The target is UPF0208 membrane protein YfbV, from Idiomarinaceae.

Target sequence: MSRSFFAVLRDGKRYADKWPHHSVVAAMAESRIIPITRKAISWTPGIAVLNAALTWQFMPQEQLAPGLMLSLIMLSLPLQGLYWLGWRSRQPLKPMLRNWYKELRDKLRKQGVECQPQGEKGPEYMDLAIILRKALETLPPEEH

Starting minibinder sequence: SVLENVIKSIIIAKELYRRASPKEYHKVYIVTFILHWKNMNPFLNEVGDVMDDEFEYYLKKKRGEHPPPLSPYKQEFLEFIRLL

A model of the two together, with the target as the first chain:
């Protein structure tokens, strides 16, 4: 089952919104890529519009296409970040991360909290984000 | 490796700009854009993979285990990422 381009982007936004802001996951790639992607979403349209406007106003006719192409490249950067996040959110967890998911699930079950993975073949990265957020809200720090 | 492919793409783009006449600059930009997109997903996947391995190493150390250090390639990759 393939997702459309926009469905992948939507999944990437969901994943970024769910990913916990906590030192426990600071070493994971999501903790670096998500803030970079958000900064790109915030800043890149303004920079691309400014570049396009300056190109239109001040550059000779033969340089309009290269300048406008640069604006398009800039606008593609946040899309690439969101696309990767959406793709990664649906990937199965690596074995050690899968074991960590199961440990968190078992600890949460002892507290009466149930977590259902959305992946048919096992927990995915999105499921890790969800369970970790629940664990950080419910469990004491020493149990992480 | 993915890092070698990124370096090759940069070298290719530089050479295309050096050889191109002004009439051909739009072709060079299109090729550069295609190379950019072609490399970005594998690069981010490698970032994810290497950082997952570093995180697993950290988790094993936190549990009192003595895991082997990451390979020299992965250590180089992490150094490269930290420059970004």
């Amino acid at each position: 089952m393939s997702r459309s381009f926009f469905a992948v982007l939507r999944d990437g936004k969901r994943y970024a919104d769910k990913w916990p802001h906590h030192s426990v996951v600071a070493a994971m790639a999501e903790s670096r890529i998500i803030p970079i992607t958000r900064k790109a979403i915030s800043w890149t349209p303004g920079i691309a519009v400014l570049n396009a406007a300056l190109t239109w106003q001040f550059m000779p006719q033969e340089q309009l296409a290269p300048g406008l192409m640069l604006s398009l490249i800039m606008l593609s950067l946040p899309l690439q970040g969101l696309y990767w996040l959406g793709w990664r959110s649906r990937q199965p967890l690596k074995p050690m991360l899968r074991n960590w998911y199961k440990e968190l699930r078992d600890k949460l079950r002892k507290q009466g909290v149930e977590c259902q993975p959305q992946g048919e073949k096992g927990p995915e990265y999105m499921d890790l984000a969800i369970i970790l957020r629940k664990a950080l809200e419910t469990l004491p720090p020493e149990e992480h | 490796s993915v890092l070698e492919n990124v370096i090759k793409s940069i070298i290719i783009a530089k050479e295309l700009y050096r050889r191109a006449s002004p009439k051909e600059y739009h072709k060079v930009y299109i090729v550069t854009f295609i190379l950019h997109w072609k490399n970005m997903n594998p690069f981010l996947n490698e970032v994810g993979d290497v950082m997952d391995d570093e995180f697993e190493y950290y988790l094993k150390k936190k549990r009192g285990e003595h895991p082997p250090p990451l390979s020299p390639y992965k250590q180089e990759f992490l150094e490269f990422i930290r420059l970004l």

All structures and effects on binding described here are computed predictions, not laboratory measurements.

## Candidate 1: L44V, D52E, R82D

On the binder's second helix, L44 rests against target W84, while D52 forms a salt bridge with target R88, hydrogen-bonds to Y125 and lies near the like-charged E30. R82, on the third helix, grazes target R32. Computed against the starting design, our first parent sequence, these mutations are negative for binding. The variant cannot be placed reliably on the target, and no single mutation can take the blame.

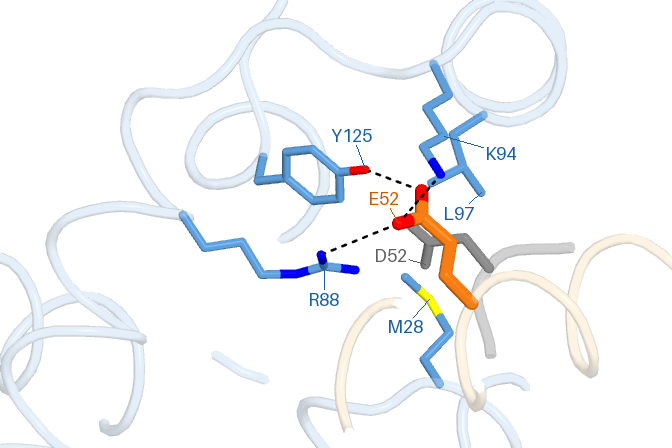
D52E beside target R88, K94 and Y125, with the old side chain gray, the new one orange and target residues blue. Here and below, any dashes link polar atoms that lie close in one sampled model; the discussion ignores those that don't recur across predictions.

## Candidate 2: W37S

Binder W37, in the second helix, lies against target S76 and Q80. For the binder carrying W37S, predicted association is disfavored relative to the parent sequence. No dependable bound structure emerges, but serine is probably too small to cover the surface that the indole ring does.

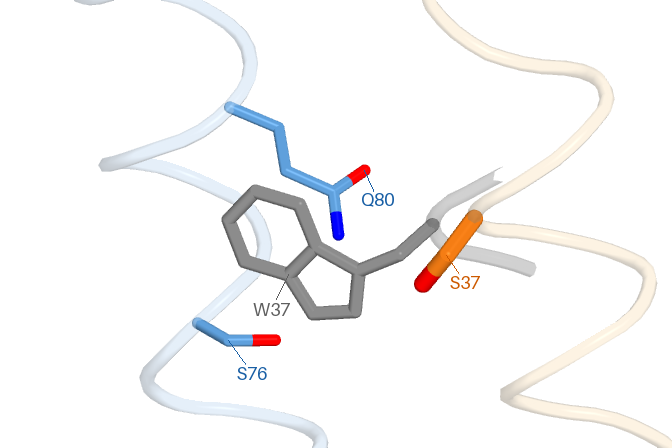
W37S beside target S76 and Q80.

## Candidate 3: W37L, D49E, I81E

W37 changes again, alongside D49, which holds target K94 through a salt bridge and a backbone hydrogen bond, and I81, which brushes target R32. If these mutations are made, binding is predicted to be far poorer. The new contacts are uncertain. Leucine may be another inadequate substitute for the broad ring, though either glutamate could also contribute.

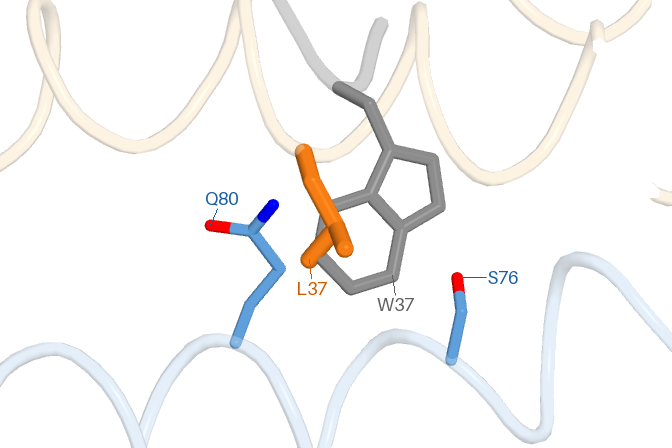
W37L beside target S76 and Q80.

## Candidate 4: D52I, R63H

Both original residues make salt bridges from the second helix, D52 to target R88 and R63 to target E103. Think of D52I with R63H as a large predicted downgrade to binding. The binder finds no convincing position. Isoleucine is uncharged and histidine mostly so, making lost charge pairing a plausible cause.

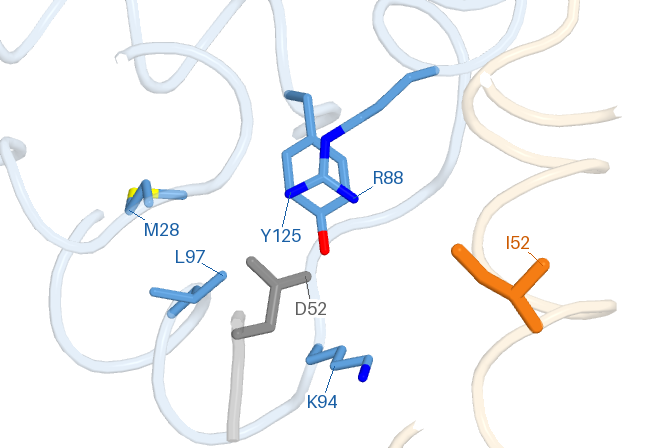
D52I laid onto the parent's pose, near target R88, K94 and Y125.

## Candidate 5: K62Q

Binder K62, late in the second helix, only skims target H144. K62Q renders the binder neither more nor less potent in predicted binding. Glutamine makes no lasting contact, suggesting that this position contributes little. The parent sequence stays unchanged.

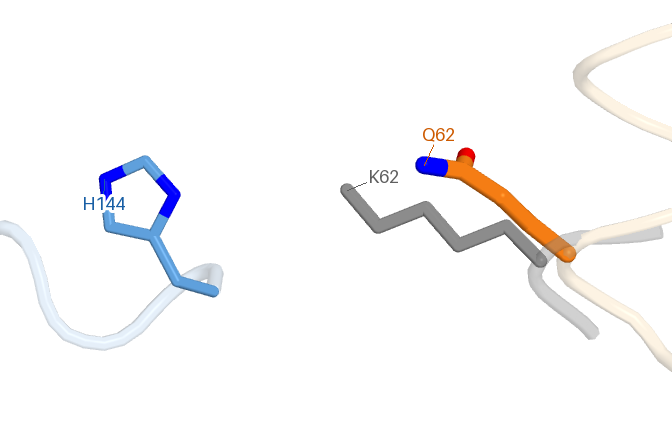
K62Q near target H144.

## Candidate 6: L44F

Binder L44, which leans on target W84, becomes a larger, aromatic residue. Computed against the parent sequence, L44F is negative for binding. There is no trustworthy complex to inspect. An aromatic ring beside tryptophan can look attractive, but this one may not fit the available space.

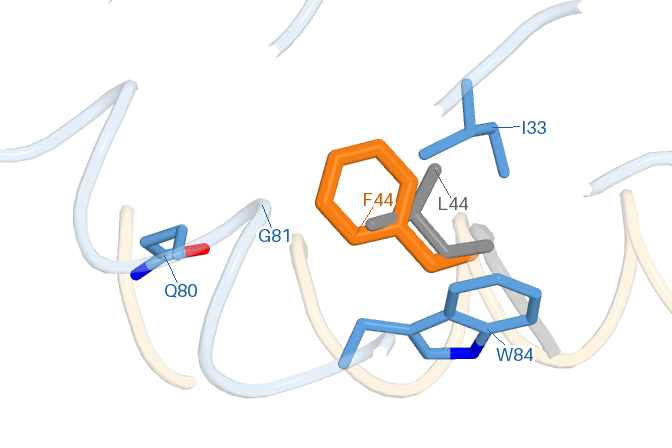
L44F among target I33, Q80, G81 and W84.

## Candidate 7: D49P

Binder D49 engages target K94 by both charge and a backbone hydrogen bond. With D49P, modelled association is disfavored relative to the parent sequence. The bound arrangement is unresolved. Proline removes the charge and lacks the backbone NH that helices rely on, so either effect could matter.

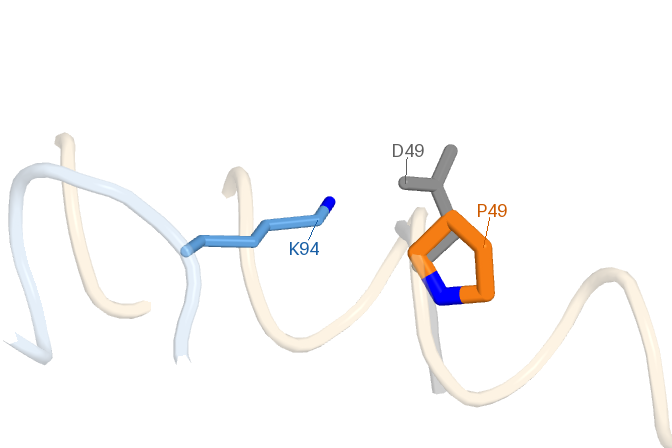
D49P beside target K94.

## Candidate 8: N41I, G48E, R82Q

These binder residues touch the target only lightly: N41 at Y83 and W84, G48 at A29, W84 and R88, and R82 at R32. If all three mutations are made, binding is expected to be much poorer. No reliable placement results. Glutamate may crowd a spot where glycine allows close approach, although this candidate cannot separate that from the other changes.

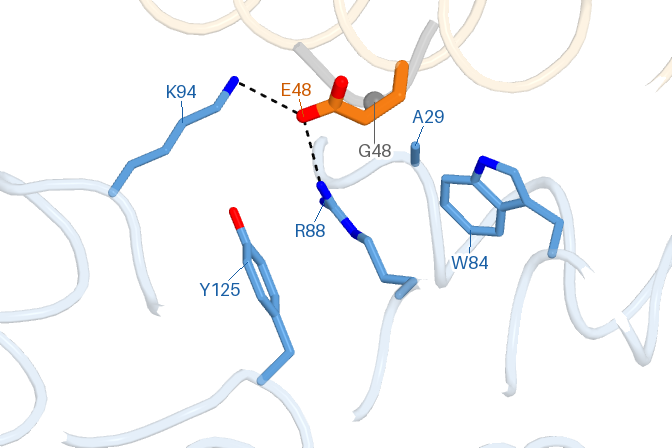
G48E among target A29, W84, R88, K94 and Y125.

## Candidate 9: H26P, K60L, K62R

In the second helix, H26 has no stable target partner, K60 lies against target M96, and K62 grazes target H144. Think of this trio as neutral for predicted binding. P26 stays out of contact, L60 still meets M96, and R62 still skims H144. Leucine probably stands in for the hydrocarbon part of lysine. None of the three is carried forward.

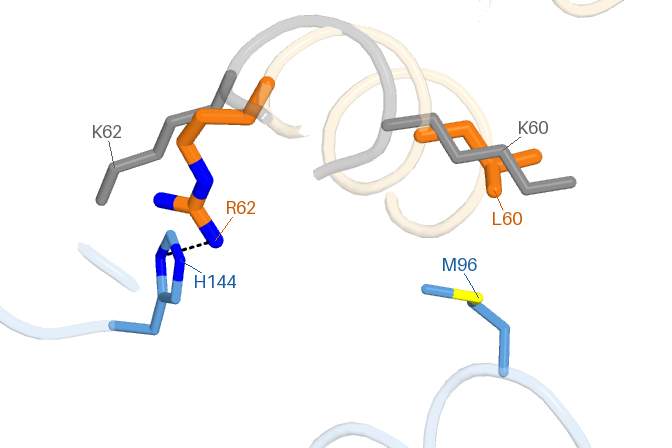
K60L and K62R with target M96 and H144.

## Candidate 10: L44A

Binder L44, the neighbor of target W84, is now trimmed to a methyl side chain. L44A renders the binder less potent at binding in the prediction. Its position on the target is uncertain. Since both alanine and phenylalanine fall short, the site seems to need something of leucine's size and shape.

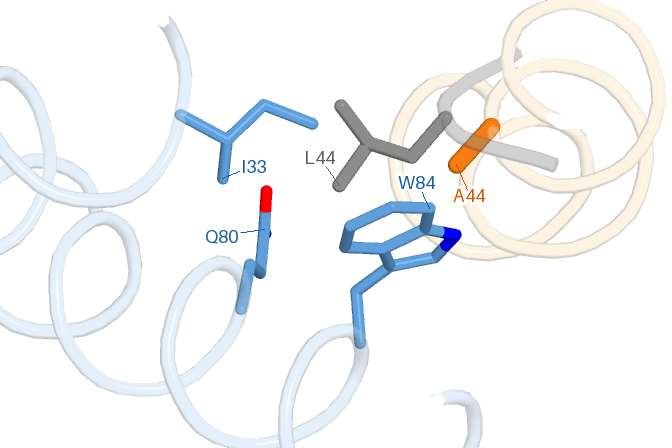
L44A near target I33, Q80 and W84.

## Candidate 11: L59Y

Binder L59 sits late in the second helix, against target M96. Computed against the parent sequence, L59Y is flat for binding. Tyrosine keeps M96, reaches target W100 and hydrogen-bonds to target E103, while binder L44, M51 and F55 also gain packing. These additions bring no clear benefit, perhaps because stripping water from the hydroxyl offsets them. The mutation is not kept.

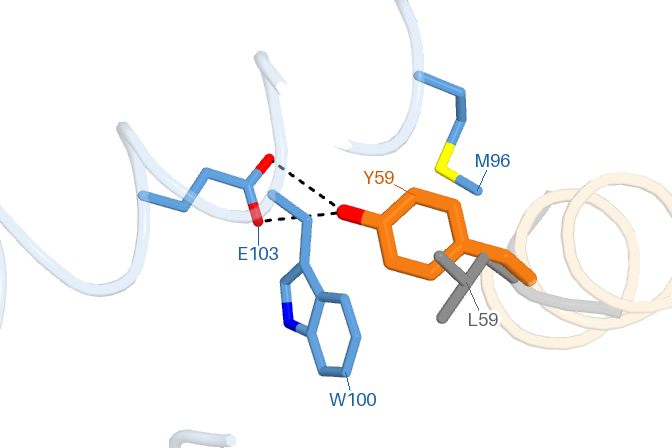
L59Y with target M96, W100 and E103.

## Candidate 12: L59F

The same leucine beside target M96 now becomes phenylalanine. For the binder carrying L59F, predicted association is favored over the parent sequence. F59 lies against target M96 and W100, and binder F55 also picks up M96. The ring likely extends the nonpolar patch without the cost of accommodating tyrosine's hydroxyl. L59F joins the parent sequence.

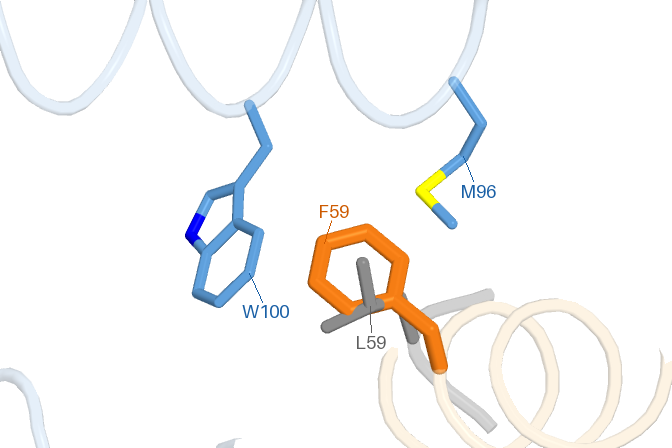
L59F with target M96 and W100.

## Candidate 13: D52R, F59Y

In the new parent, D52 pairs with target R88 and K94, and F59 covers target M96 and W100. If D52R and F59Y are made, predicted binding is far poorer. No credible docked structure remains. Tyrosine at 59 is tolerated in candidate 11, which differs from this one only at 52. Most of the loss therefore points to arginine, probably repelled by its positive neighbors on the target.

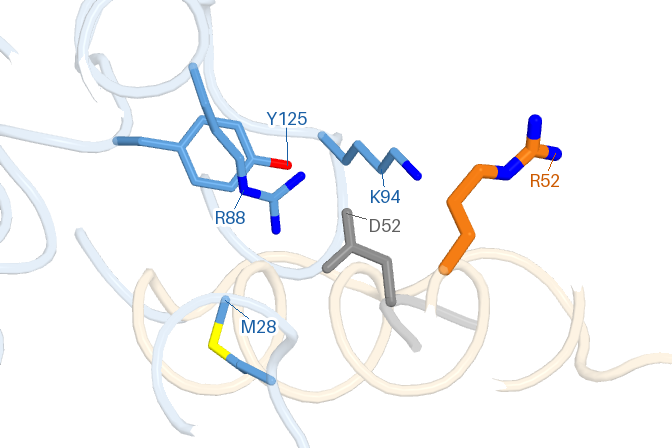
D52R laid onto the parent's pose, near target R88, K94 and Y125.

## Candidate 14: D52E, F55Y, I81V

Along with the salt-bridging D52, this candidate changes F55, nestled among target A27, M28, M96, L97 and W100, and I81, which makes a backbone hydrogen bond to target R32. Think of the combination as a downgrade to modelled binding.

E52 keeps the salt bridges, but Y55 retains only A27 and M96, V81 leaves R32, and binder F59 loses W100. A hydroxyl disturbing the nonpolar cluster is a reasonable explanation, though F55Y is not tested alone.

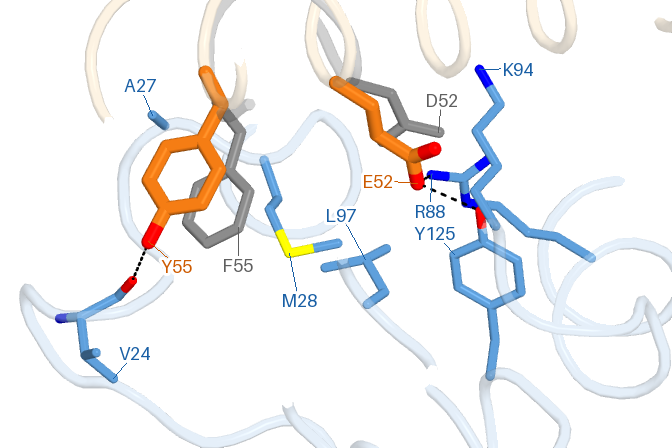
D52E and F55Y near target A27, M28, R88, K94, L97 and Y125.

## Candidate 15: N41D, P42A, Y58L

All three positions lie in the second helix. N41 brushes target Y83, while P42 and Y58 have no consistent target contact. Together the mutations render the binder far more potent in predicted binding.

The new residues do little directly: D41 grazes target Q80, L58 grazes target A27, and A42 has no steady partner. Elsewhere, binder Y17 gains packing on target A65, Y29 hydrogen-bonds to the backbone of A65, and W37 gains a backbone hydrogen bond to Q80. Binder D49 loses its salt bridge to target K94, and D52 its hydrogen bond to target Y125. Replacing proline with helix-friendly alanine may let the helix seat better, but the credit belongs to the set. All three enter the parent sequence.

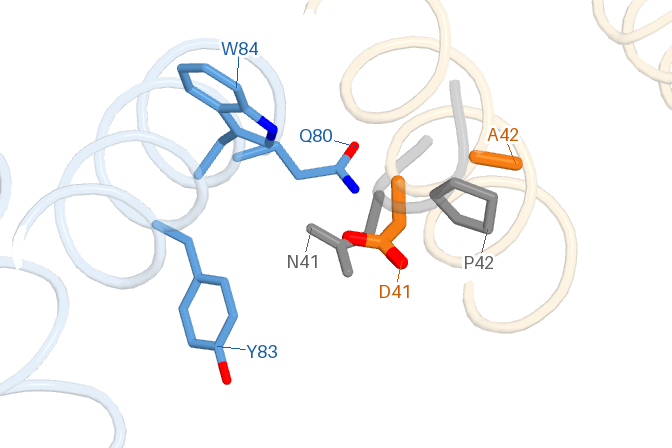
N41D and P42A near target Q80, Y83 and W84.

## Candidate 16: A13V, Y17F

On the binder's first helix, A13 has no regular target contact, and Y17 rests on target A65 and P66. Computed against the parent sequence, the pair is positive for binding. F17 keeps those partners and adds target M69, while V13 stays off the interface. Phenylalanine may suit this nonpolar surface better, and valine may alter packing within the binder. Their effects are not separated, and both are carried forward.

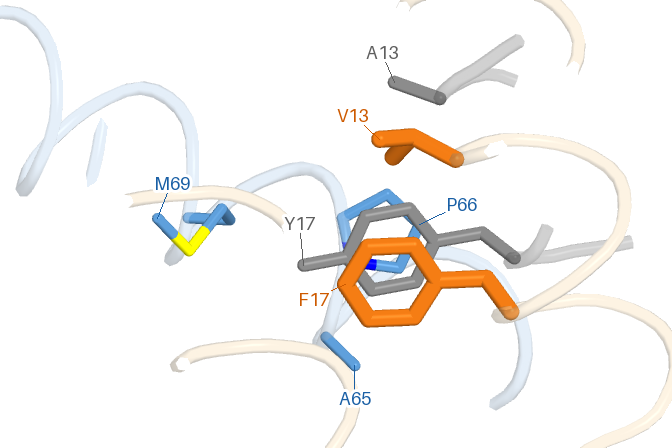
Y17F and A13V with target A65, P66 and M69.

## Candidate 17: F17L, D52T, E56D

Binder F17 covers target A65, P66 and M69, D52 pairs with target R88 and K94, and E56 lies against target M96. With these mutations, predicted association is strongly disfavored relative to the parent sequence.

L17 loses hold of its patch. T52 hydrogen-bonds to R88 and touches K94 but cannot form salt bridges, while D56 keeps M96. Binder D49 regains its pairing with K94, apparently without compensating. The missing ring and missing charge are both plausible causes.

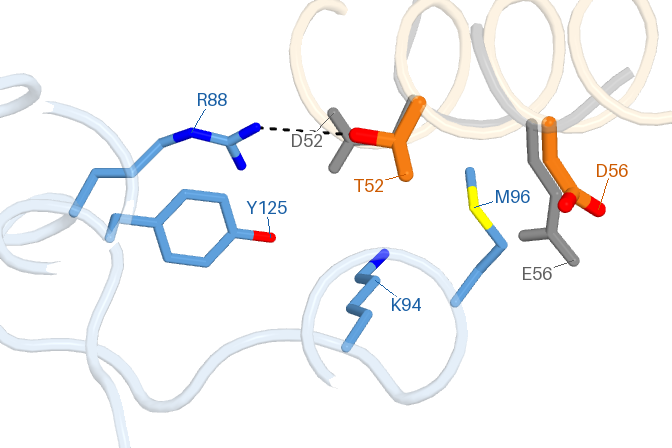
D52T and E56D with target R88, K94, M96 and Y125.

## Candidate 18: T32I, R63Y

Toward opposite ends of the second helix, T32 contacts target M69 and R63 pairs with target E103. If both mutations are made, binding is expected to be much poorer.

I32 only brushes target M69 and I73, and Y63 has no stable partner. The binder shifts, lifting F17 off its patch while W37, P67 and L70 gain contacts. The lost salt bridge, extra bulk at 32, or both may drive the movement.

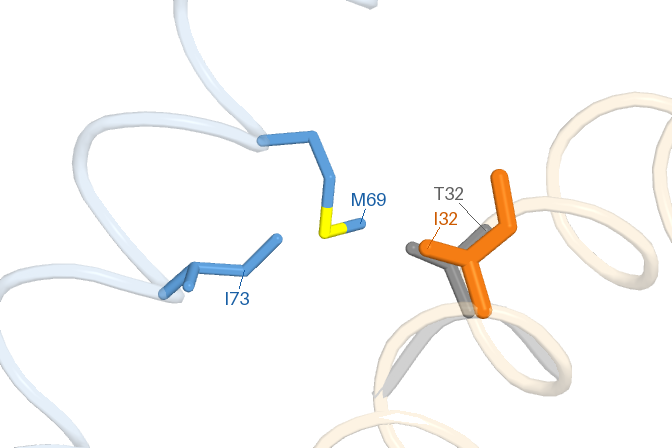
T32I beside target M69 and I73.

## Candidate 19: M40Q

Binder M40, midway along the second helix, lies against target Q80. Think of M40Q as a neutral mutation for predicted binding.

Q40 hydrogen-bonds to target S76 and Q80, and binder W37 and D41 gain contacts nearby, but F17 loses its patch. The gains and losses may cancel. This also cautions against blaming candidate 18 solely on the departure of F17. The parent sequence keeps methionine.

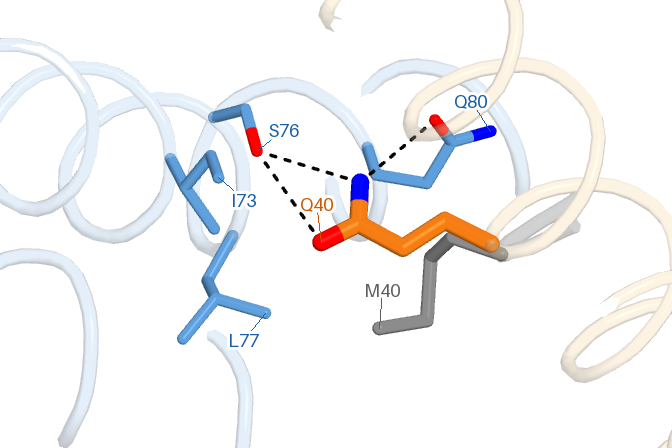
M40Q among target I73, S76, L77 and Q80.

## What the predictions favor

The best design is candidate 16, which carries A13V, Y17F, N41D, P42A, Y58L and L59F. It is predicted to bind far better than the start, and its interface is modelled with confidence.

Final sequence: SVLENVIKSIIIVKELFRRASPKEYHKVYIVTFILHWKNMDAFLNEVGDVMDDEFEYLFKKKRGEHPPPLSPYKQEFLEFIRLL

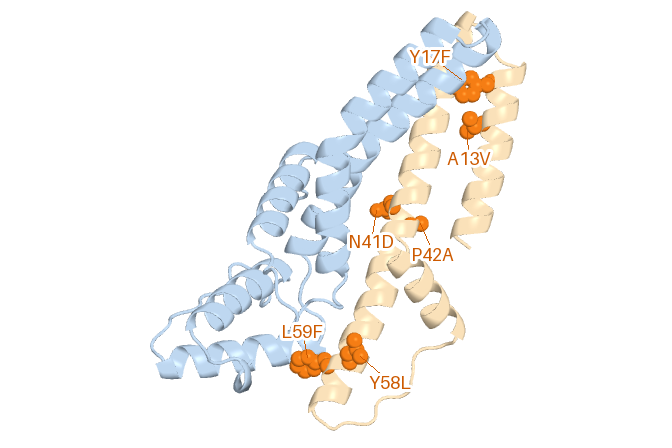
The final complex, with the target pale blue, the binder pale orange and side chains that differ from the start as orange spheres.

The predictions favor a binder whose long second helix carries most of the interface. At one end, binder Y29, T32 and F33, joined by F17 from the first helix, cover the nonpolar target surface around M69. In the middle, the large ring of W37 and the medium-sized L44 suit the region around target Q80 and W84. Farther along, phenylalanines at 55 and 59 fit against target M96 and W100. The third helix adds backbone hydrogen bonds to target R32.

Charge matching is favored too, with aspartate at binder position 52 facing target R88 and K94. Arginine at 63 appears to suit target E103, though it is only ever changed alongside other residues. Binder D41, A42 and L58 are favored as a group, as are V13 and F17, whereas positions 26, 60 and 62 tolerate the substitutions tried.

The predictions argue against shrinking W37, resizing L44, placing proline at 49 or putting a positive charge at 52. On the weaker evidence of combined mutations, they also discourage an uncharged residue at 52, glutamate at 48, extra bulk at 32 and a hydroxyl on the ring at 55.